Client: Which surface of the target does this nanobody cover?

Consultant: Mostly a face of β-strands, with adjoining loops, on an ACT domain-containing protein from Bacillota. All the structures and outcomes we discuss are computed, not measured.

Client: The target is: MVQQLSVFLQNKPGKLAALTRALAEGGIDIRALSIADTTDFGILRLLVSDTAKAKAILDAGNYAAGITGVTVVAVPDVPGGLARVLTLLADGGVDIEYMYSLIGRGEDRAYMVFRVSDEARLLALLEQDGLSTIADAQLGIR

The starting binder is: QVQLQESGGGLVQAGGSLRLSCAASGNTSRIKEMGWYRQAPGKEREFVAAIDSLDEIFYADSVKGRFTISRDNAKNTVYLQMNSLKPEDTAVYYCASDLGRYWGQGTQVTVSS

Modelled complex:
């Protein structure tokens, strides 16, 4: 499992900019980012270069932040590569709570973050189809 | 088409405890997240705690270590256990689902010094 930083935000002007500036001032590189929001609130999800340091920075800024385990999948970077993975999960009865991509790409692969209803089932389905998961160290995450 | 009903509010002395409940009804099969918010007189509504369908949990810094959110999926109910209550915790507490898509009516919590 890869460590994700999750942050619950009130949607006010400049909040996200301030958060990303605080991380940058602490030398934290953002490897993946996703936001799910309504008008007033959002959940920011991050993969960062140093999760514990980033968490400490956000705690010092009084953000509601936590650490959650997610799975990173190397998806073939060709037409239909993501559809193959999504079809595999659907046929296998694995519900996706959320997913998002990493910033940047490997040479011939896209890295996708998944949070799913059944992690063990996800891993089994991926192995059967010859698909790989990616560890923190492979992403340069401490 | 989701209805949320809070209960468990009341008057309590500082240092005391309360347990809030939020029962969801209606089209509950699609709820991805439930949370607690509060609003004190003259202040904006603020986030307190949230839990998603896979038990990802969030707490505001002001309540970490004192409040605990949990859920019972069989009852479509989310709980907020509030310990070590302070006068600053006095507010109307609201239950919401899906980041504020649906709101309950609120329950008053008053913490006396």

Consultant: Numbering runs sequentially along each chain, without an antibody scheme. The binder's CDR2, CDR3 and framework gather around the target's Phe8, Phe41 and Ile43, with CDR2 also reaching Glu97 and Arg115. Every substitution is in the binder, and each mutant is compared with the incumbent, the best design so far.

Client: Ser53 in CDR2 hydrogen-bonds to the target's Glu97. How does the S53R mutant bind?

Consultant: More tightly, by prediction, so it becomes the incumbent. Arginine forms salt bridges with the target's Asp95 and Glu97, and its positive charge probably suits that acidic patch.

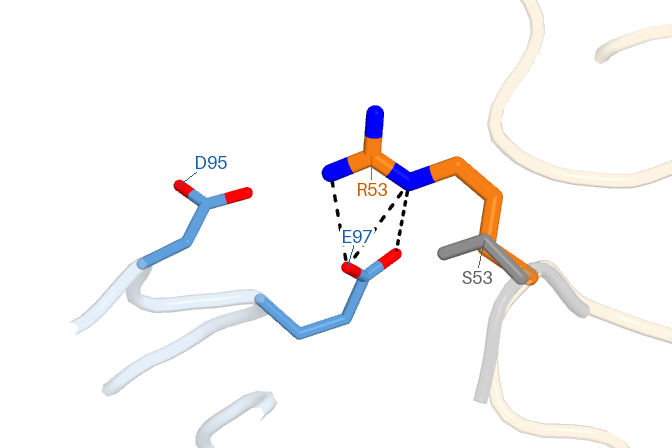
S53R beside the target's Asp95 and Glu97, with the old side chain gray, the new one orange and target residues blue. In every panel, a dashed line is a polar contact in that particular model; only those that persist from model to model count as bonds in the text.

Client: Asp52 forms a salt bridge with the target's Arg115. Which way does affinity move with D52E?

Consultant: Predicted affinity stays about level, so we keep aspartate. Glutamate sits near the like charge of the target's Glu97, and the binder's Asp52 and Glu56 bridges to Arg115 both disappear, at no evident cost.

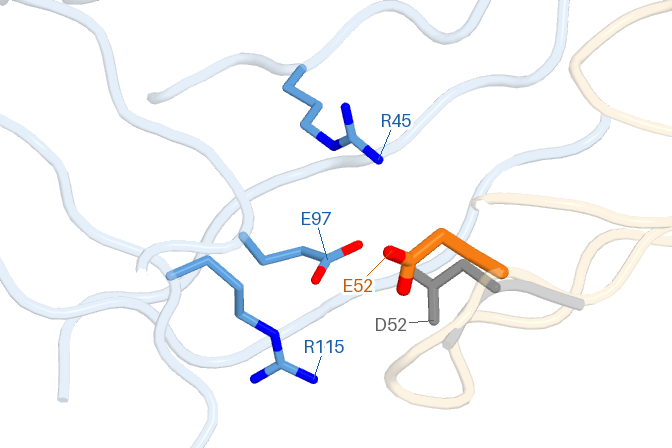
D52E with the target's Arg45, Glu97 and Arg115.

Client: Arg53 pairs with that acidic patch, while Leu99 in CDR3 nestles among the target's Phe8, Asp37, Thr38, Phe41, Gly42 and Ile43. Do R53N and L99Y together damage binding?

Consultant: They do; predicted binding suffers badly. Asparagine offers only a hydrogen bond to the target's Glu97. Tyrosine gains one to the target's Arg45 but loses packing against Asp37, Thr38, Phe41 and Gly42. Either substitution could be responsible.

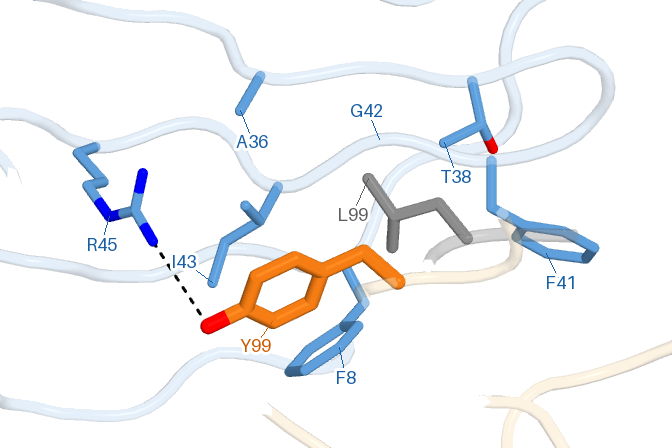
L99Y with the target's Phe8, Phe41, Ile43 and Arg45.

Client: Phe58 rests on the target's Ser6, Val7, Phe8 and Ile43. Would F58L make a poorer binder?

Consultant: Yes, a much poorer one in the prediction. Leucine trades the target's Ile43 for Ala65, and the binder docks differently. The broad aromatic ring probably helps fix its orientation.

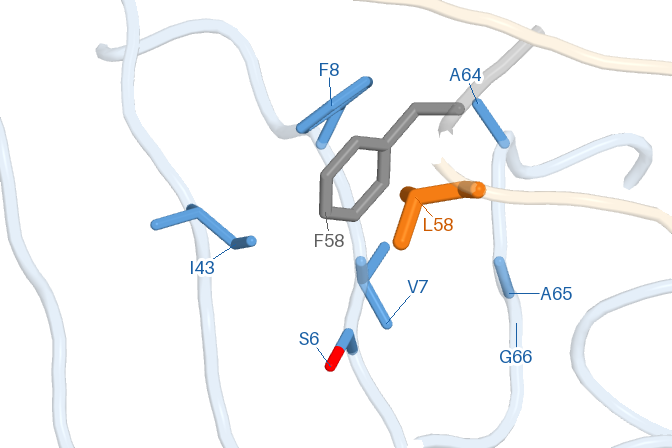
F58L with the target's Ser6, Val7, Phe8 and Ile43.

Client: Arg30 has no lasting target contact. Glu56 hydrogen-bonds to the target's Ser6 and Thr68 and pairs with Arg115. What is the net effect of R30S with E56Q?

Consultant: Essentially none is predicted, and the incumbent stays. Glutamine only leans on the target's Thr68, while the binder's Lys32 gains a hydrogen bond to the Glu97 backbone. The lost polar bonds may be worth little.

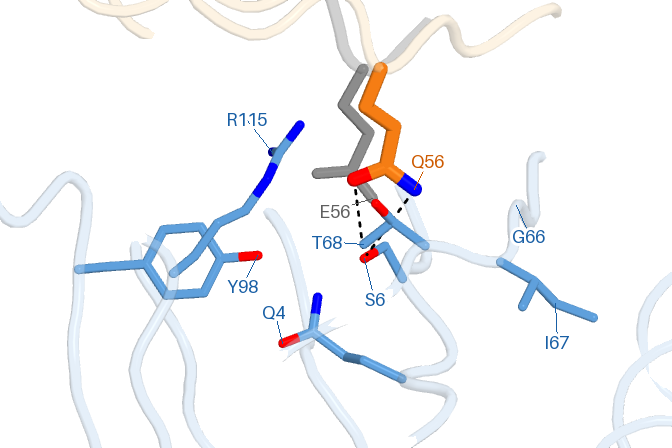
E56Q with the target's Ser6, Thr68 and Arg115.

Client: Asp55 has no steady contact, and Glu56 has those same polar bonds. True or false: D55G with E56L favors binding.

Consultant: True, as modelled, and both carry forward. Leucine lies against the target's Gly66 and Thr68, glycine grazes Arg115, and the binder's Phe58 reaches Ala64. Nonpolar packing may suit this spot, or glycine may relax the loop; their shares are unresolved.

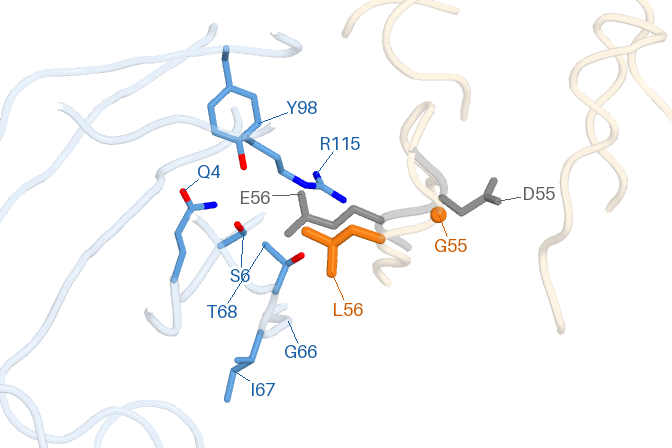
E56L and D55G with the target's Gly66, Thr68 and Arg115.

Client: Asp52 pairs with the target's Arg115, and Leu54 lies against Glu97, Arg115 and Ser117. How does a mutant with D52Y and L54W compare?

Consultant: It is predicted to bind far more weakly. No reliable docking emerges, so there are no contacts to interpret, though two large rings might crowd the loop.

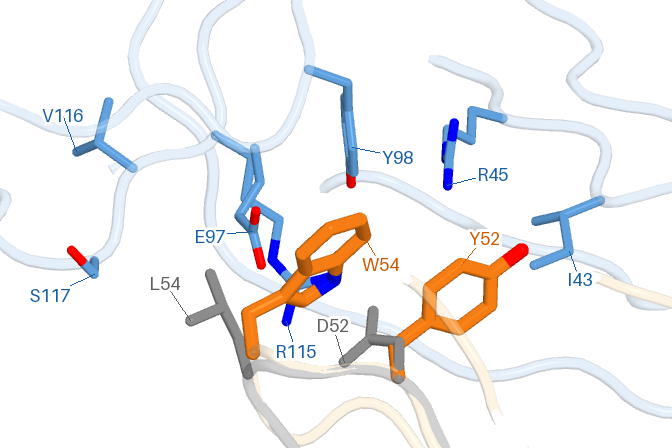
L54W and D52Y, laid onto the incumbent's pose, with the target's Arg45, Glu97 and Arg115.

Client: From that same bridge and packing, where does affinity go with D52F and L54E?

Consultant: Sharply downward, by prediction. Phenylalanine meets the target's Phe8 and Ile43, and glutamate pairs with Arg45 but sits near Glu97. The binder's Arg53 loses its bridge and Leu56 leaves the target's Thr68, so the new contacts seem to cost established ones.

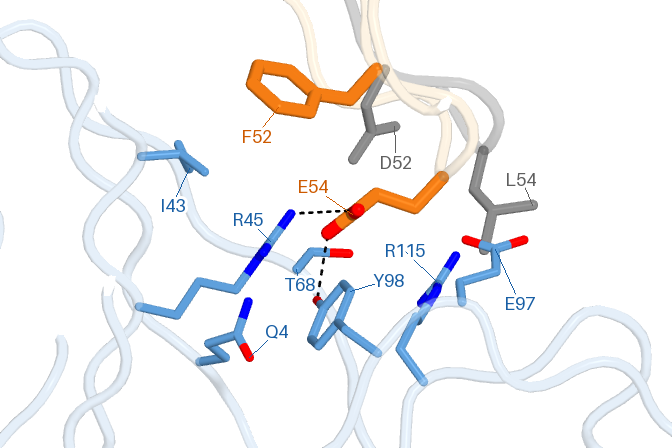
L54E and D52F with the target's Ile43, Arg45 and Glu97.

Client: Arg53 pairs with the target's Glu97, and Leu56 covers Gly66 and Thr68. Does restoring the originals, R53S and L56E, damage binding?

Consultant: It does; modelled binding is weaker. The original polar bonds return, but the binder's Asp52 sits near the target's Glu97 and Phe58 loses Ala64. That fits the earlier gains without separating the two positions.

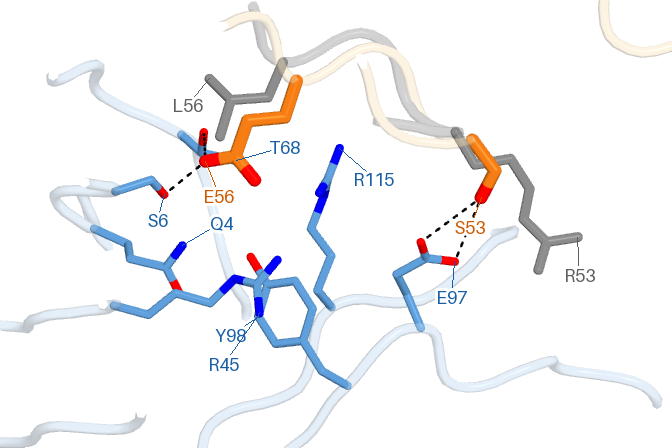
L56E and R53S with the target's Ser6, Thr68, Glu97 and Arg115.

Client: Met34 in CDR1 makes no steady contact, and Asp52 still pairs with the target's Arg115. Would M34T with D52E give a poorer binder?

Consultant: No, a better one is predicted, and it becomes the incumbent. Thr34 stays off the target, while Glu52 reaches the target's Arg45 and packs against Ile43. D52E made no difference earlier, so its surroundings may matter: the binder's acidic residues at 55 and 56 are now gone, and position 34 has changed too.

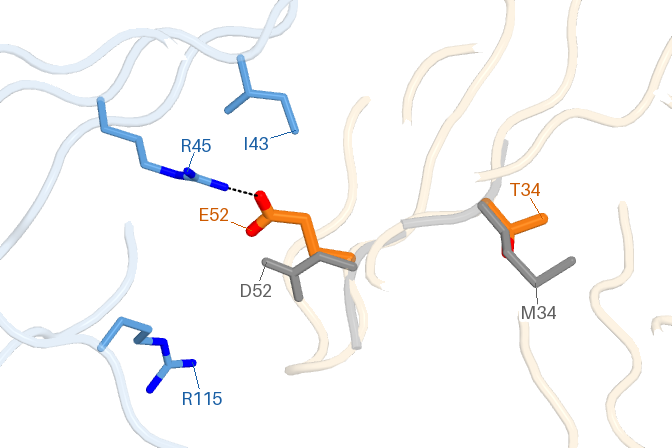
D52E and M34T with the target's Ile43, Arg45 and Arg115.

Client: Arg30 remains without a partner, and Lys32 hydrogen-bonds to the backbone of the target's Glu97. What is the net effect of R30S with K32R?

Consultant: No appreciable change is predicted, so neither is kept. Ser30 makes no steady contact, and Arg32 only brushes the target's Ile96 and Glu97. The backbone bond looks dispensable.

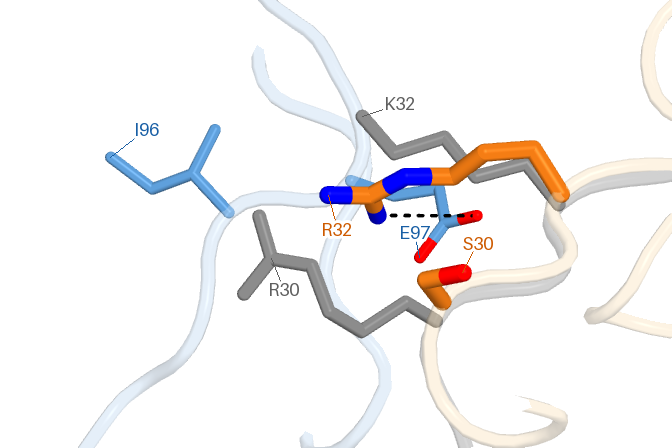
K32R and R30S with the target's Ile96 and Glu97.

Client: Leu54 lies against the target's Glu97, Arg115 and Ser117, and Leu99 fills the hollow by Phe8, Phe41 and Ile43. True or false: L54E with L99E favors binding.

Consultant: False; the pair is predicted to disfavor it heavily, leaving no dependable pose. Burying a charge in that nonpolar hollow is a plausible cause, as is placing one beside the target's Glu97.

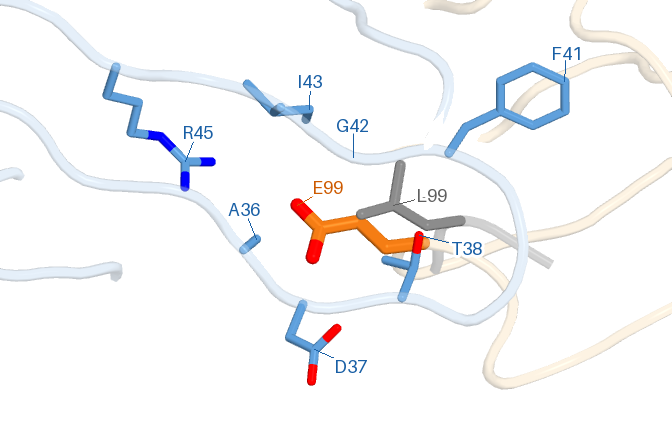
L99E with the target's Asp37, Phe41 and Ile43.

Client: Glu52 touches the target's Ile43 and pairs with Arg45. How does E52D alone compare with the incumbent?

Consultant: It binds more weakly in the prediction. Aspartate returns to the target's Arg115, giving up both contacts. With Thr34 unchanged, this shows that glutamate itself helps in this background, probably through its extra reach.

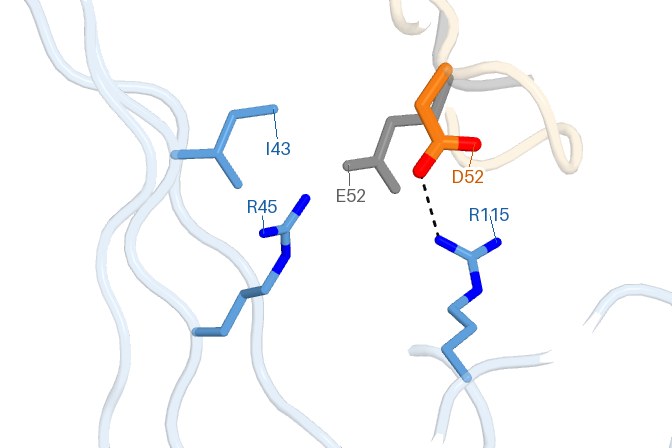
E52D with the target's Ile43, Arg45 and Arg115.

Client: Leu56 covers the target's Gly66 and Thr68, while Asp98 in CDR3 just grazes Thr38. Which way do L56I and D98Q move affinity?

Consultant: Steeply downward, as computed. Isoleucine keeps the target's Thr68 but loses Gly66, and glutamine still grazes Thr38. Such small contact changes don't explain so large a drop, and neither substitution can be singled out.

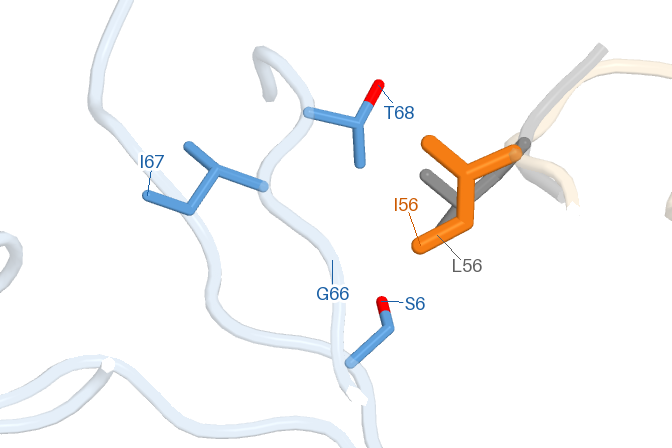
L56I with the target's Gly66 and Thr68.

Client: Does L54M, replacing the leucine against the target's Glu97, Arg115 and Ser117, damage binding?

Consultant: It doesn't; predicted binding is stable, and leucine stays. Methionine touches the same residues, suggesting that a similarly sized nonpolar chain is enough.

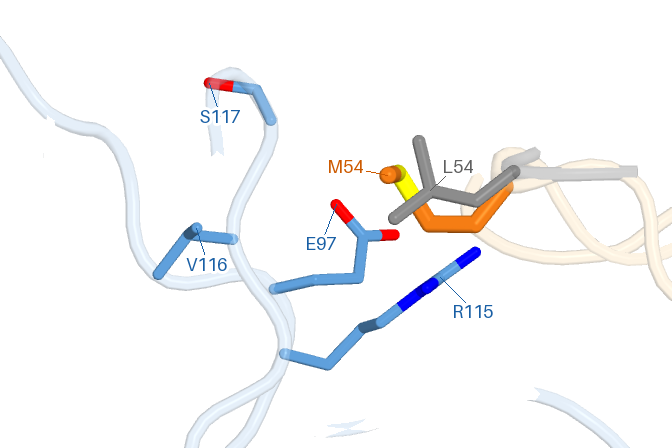
L54M with the target's Glu97, Arg115 and Ser117.

Client: Besides filling its hollow, Leu99 makes a backbone hydrogen bond to the target's Thr38. Would L99F make a poorer binder?

Consultant: Yes, far poorer by prediction. Phe99 loses the target's Asp37 and Gly42, and its backbone bonds shift to Asp40 and Phe41. The binder's Glu52 also loses its bridge, and Trp103 comes off the target's Phe41. The ring seems too bulky to sit as leucine does, consistent with the tyrosine mutant.

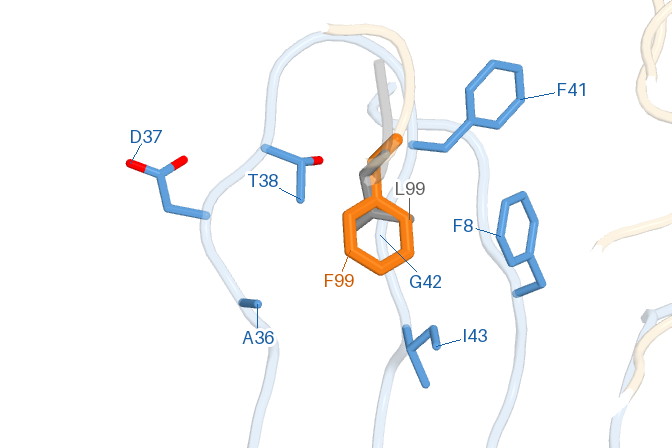
L99F with the target's Phe8, Thr38, Phe41 and Ile43.

Client: Ala50 touches the target's Phe8, and Leu54 retains Glu97, Arg115 and Ser117. What is the net effect of A50G with L54S?

Consultant: A large predicted loss. Glycine makes no steady contact, serine merely skims the target's Thr68 and Arg115, and the binder's Lys32 and Arg53 both lose their bonds to Glu97. Shrinking both side chains probably removes supporting packing, in unknown proportions.

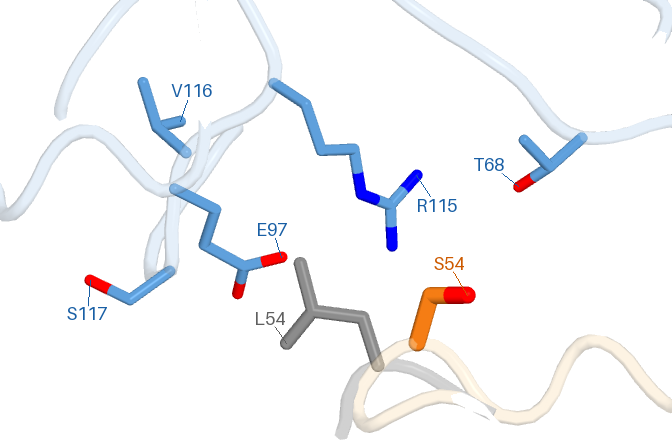
L54S with the target's Glu97, Arg115 and Ser117.

Client: Which design is best overall?

Consultant: The one carrying M34T, D52E, S53R, D55G and E56L. It has a confidently modelled interface and is predicted to bind far better than the start.

Its sequence is: QVQLQESGGGLVQAGGSLRLSCAASGNTSRIKETGWYRQAPGKEREFVAAIERLGLIFYADSVKGRFTISRDNAKNTVYLQMNSLKPEDTAVYYCASDLGRYWGQGTQVTVSS

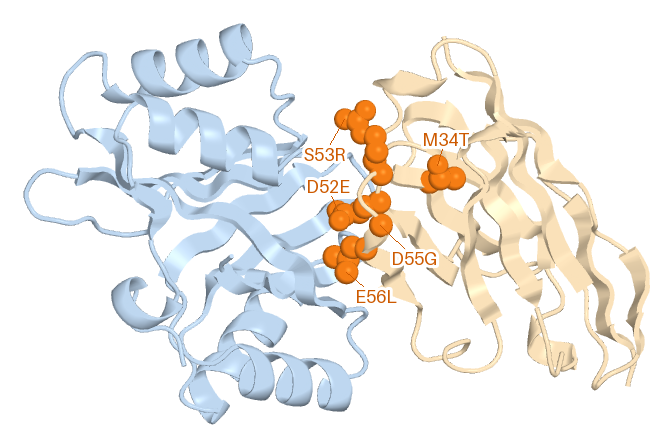
The final complex, with the target pale blue, the binder pale orange and side chains that differ from the start as orange spheres.

Client: What does this target want from a binder?

Consultant: The predictions favor close nonpolar packing around the target's Phe8, Phe41 and Ile43. On the binder, that means leucine at 99 and an aromatic ring at 58, supported by Tyr37, Phe47, Ala50 and Trp103. Beside that core, they favor arginine at 53 for the target's Glu97, and glutamate at 52 for its Arg45, provided the neighbors suit. Position 54 takes leucine or methionine, and Leu56 works in company with Gly55.

They argue against a ring at 99 or a smaller side chain at 58. On evidence from paired substitutions only, also avoid charge at 99, rings at 52, bulky, acidic or tiny residues at 54, and Ile56 together with Gln98.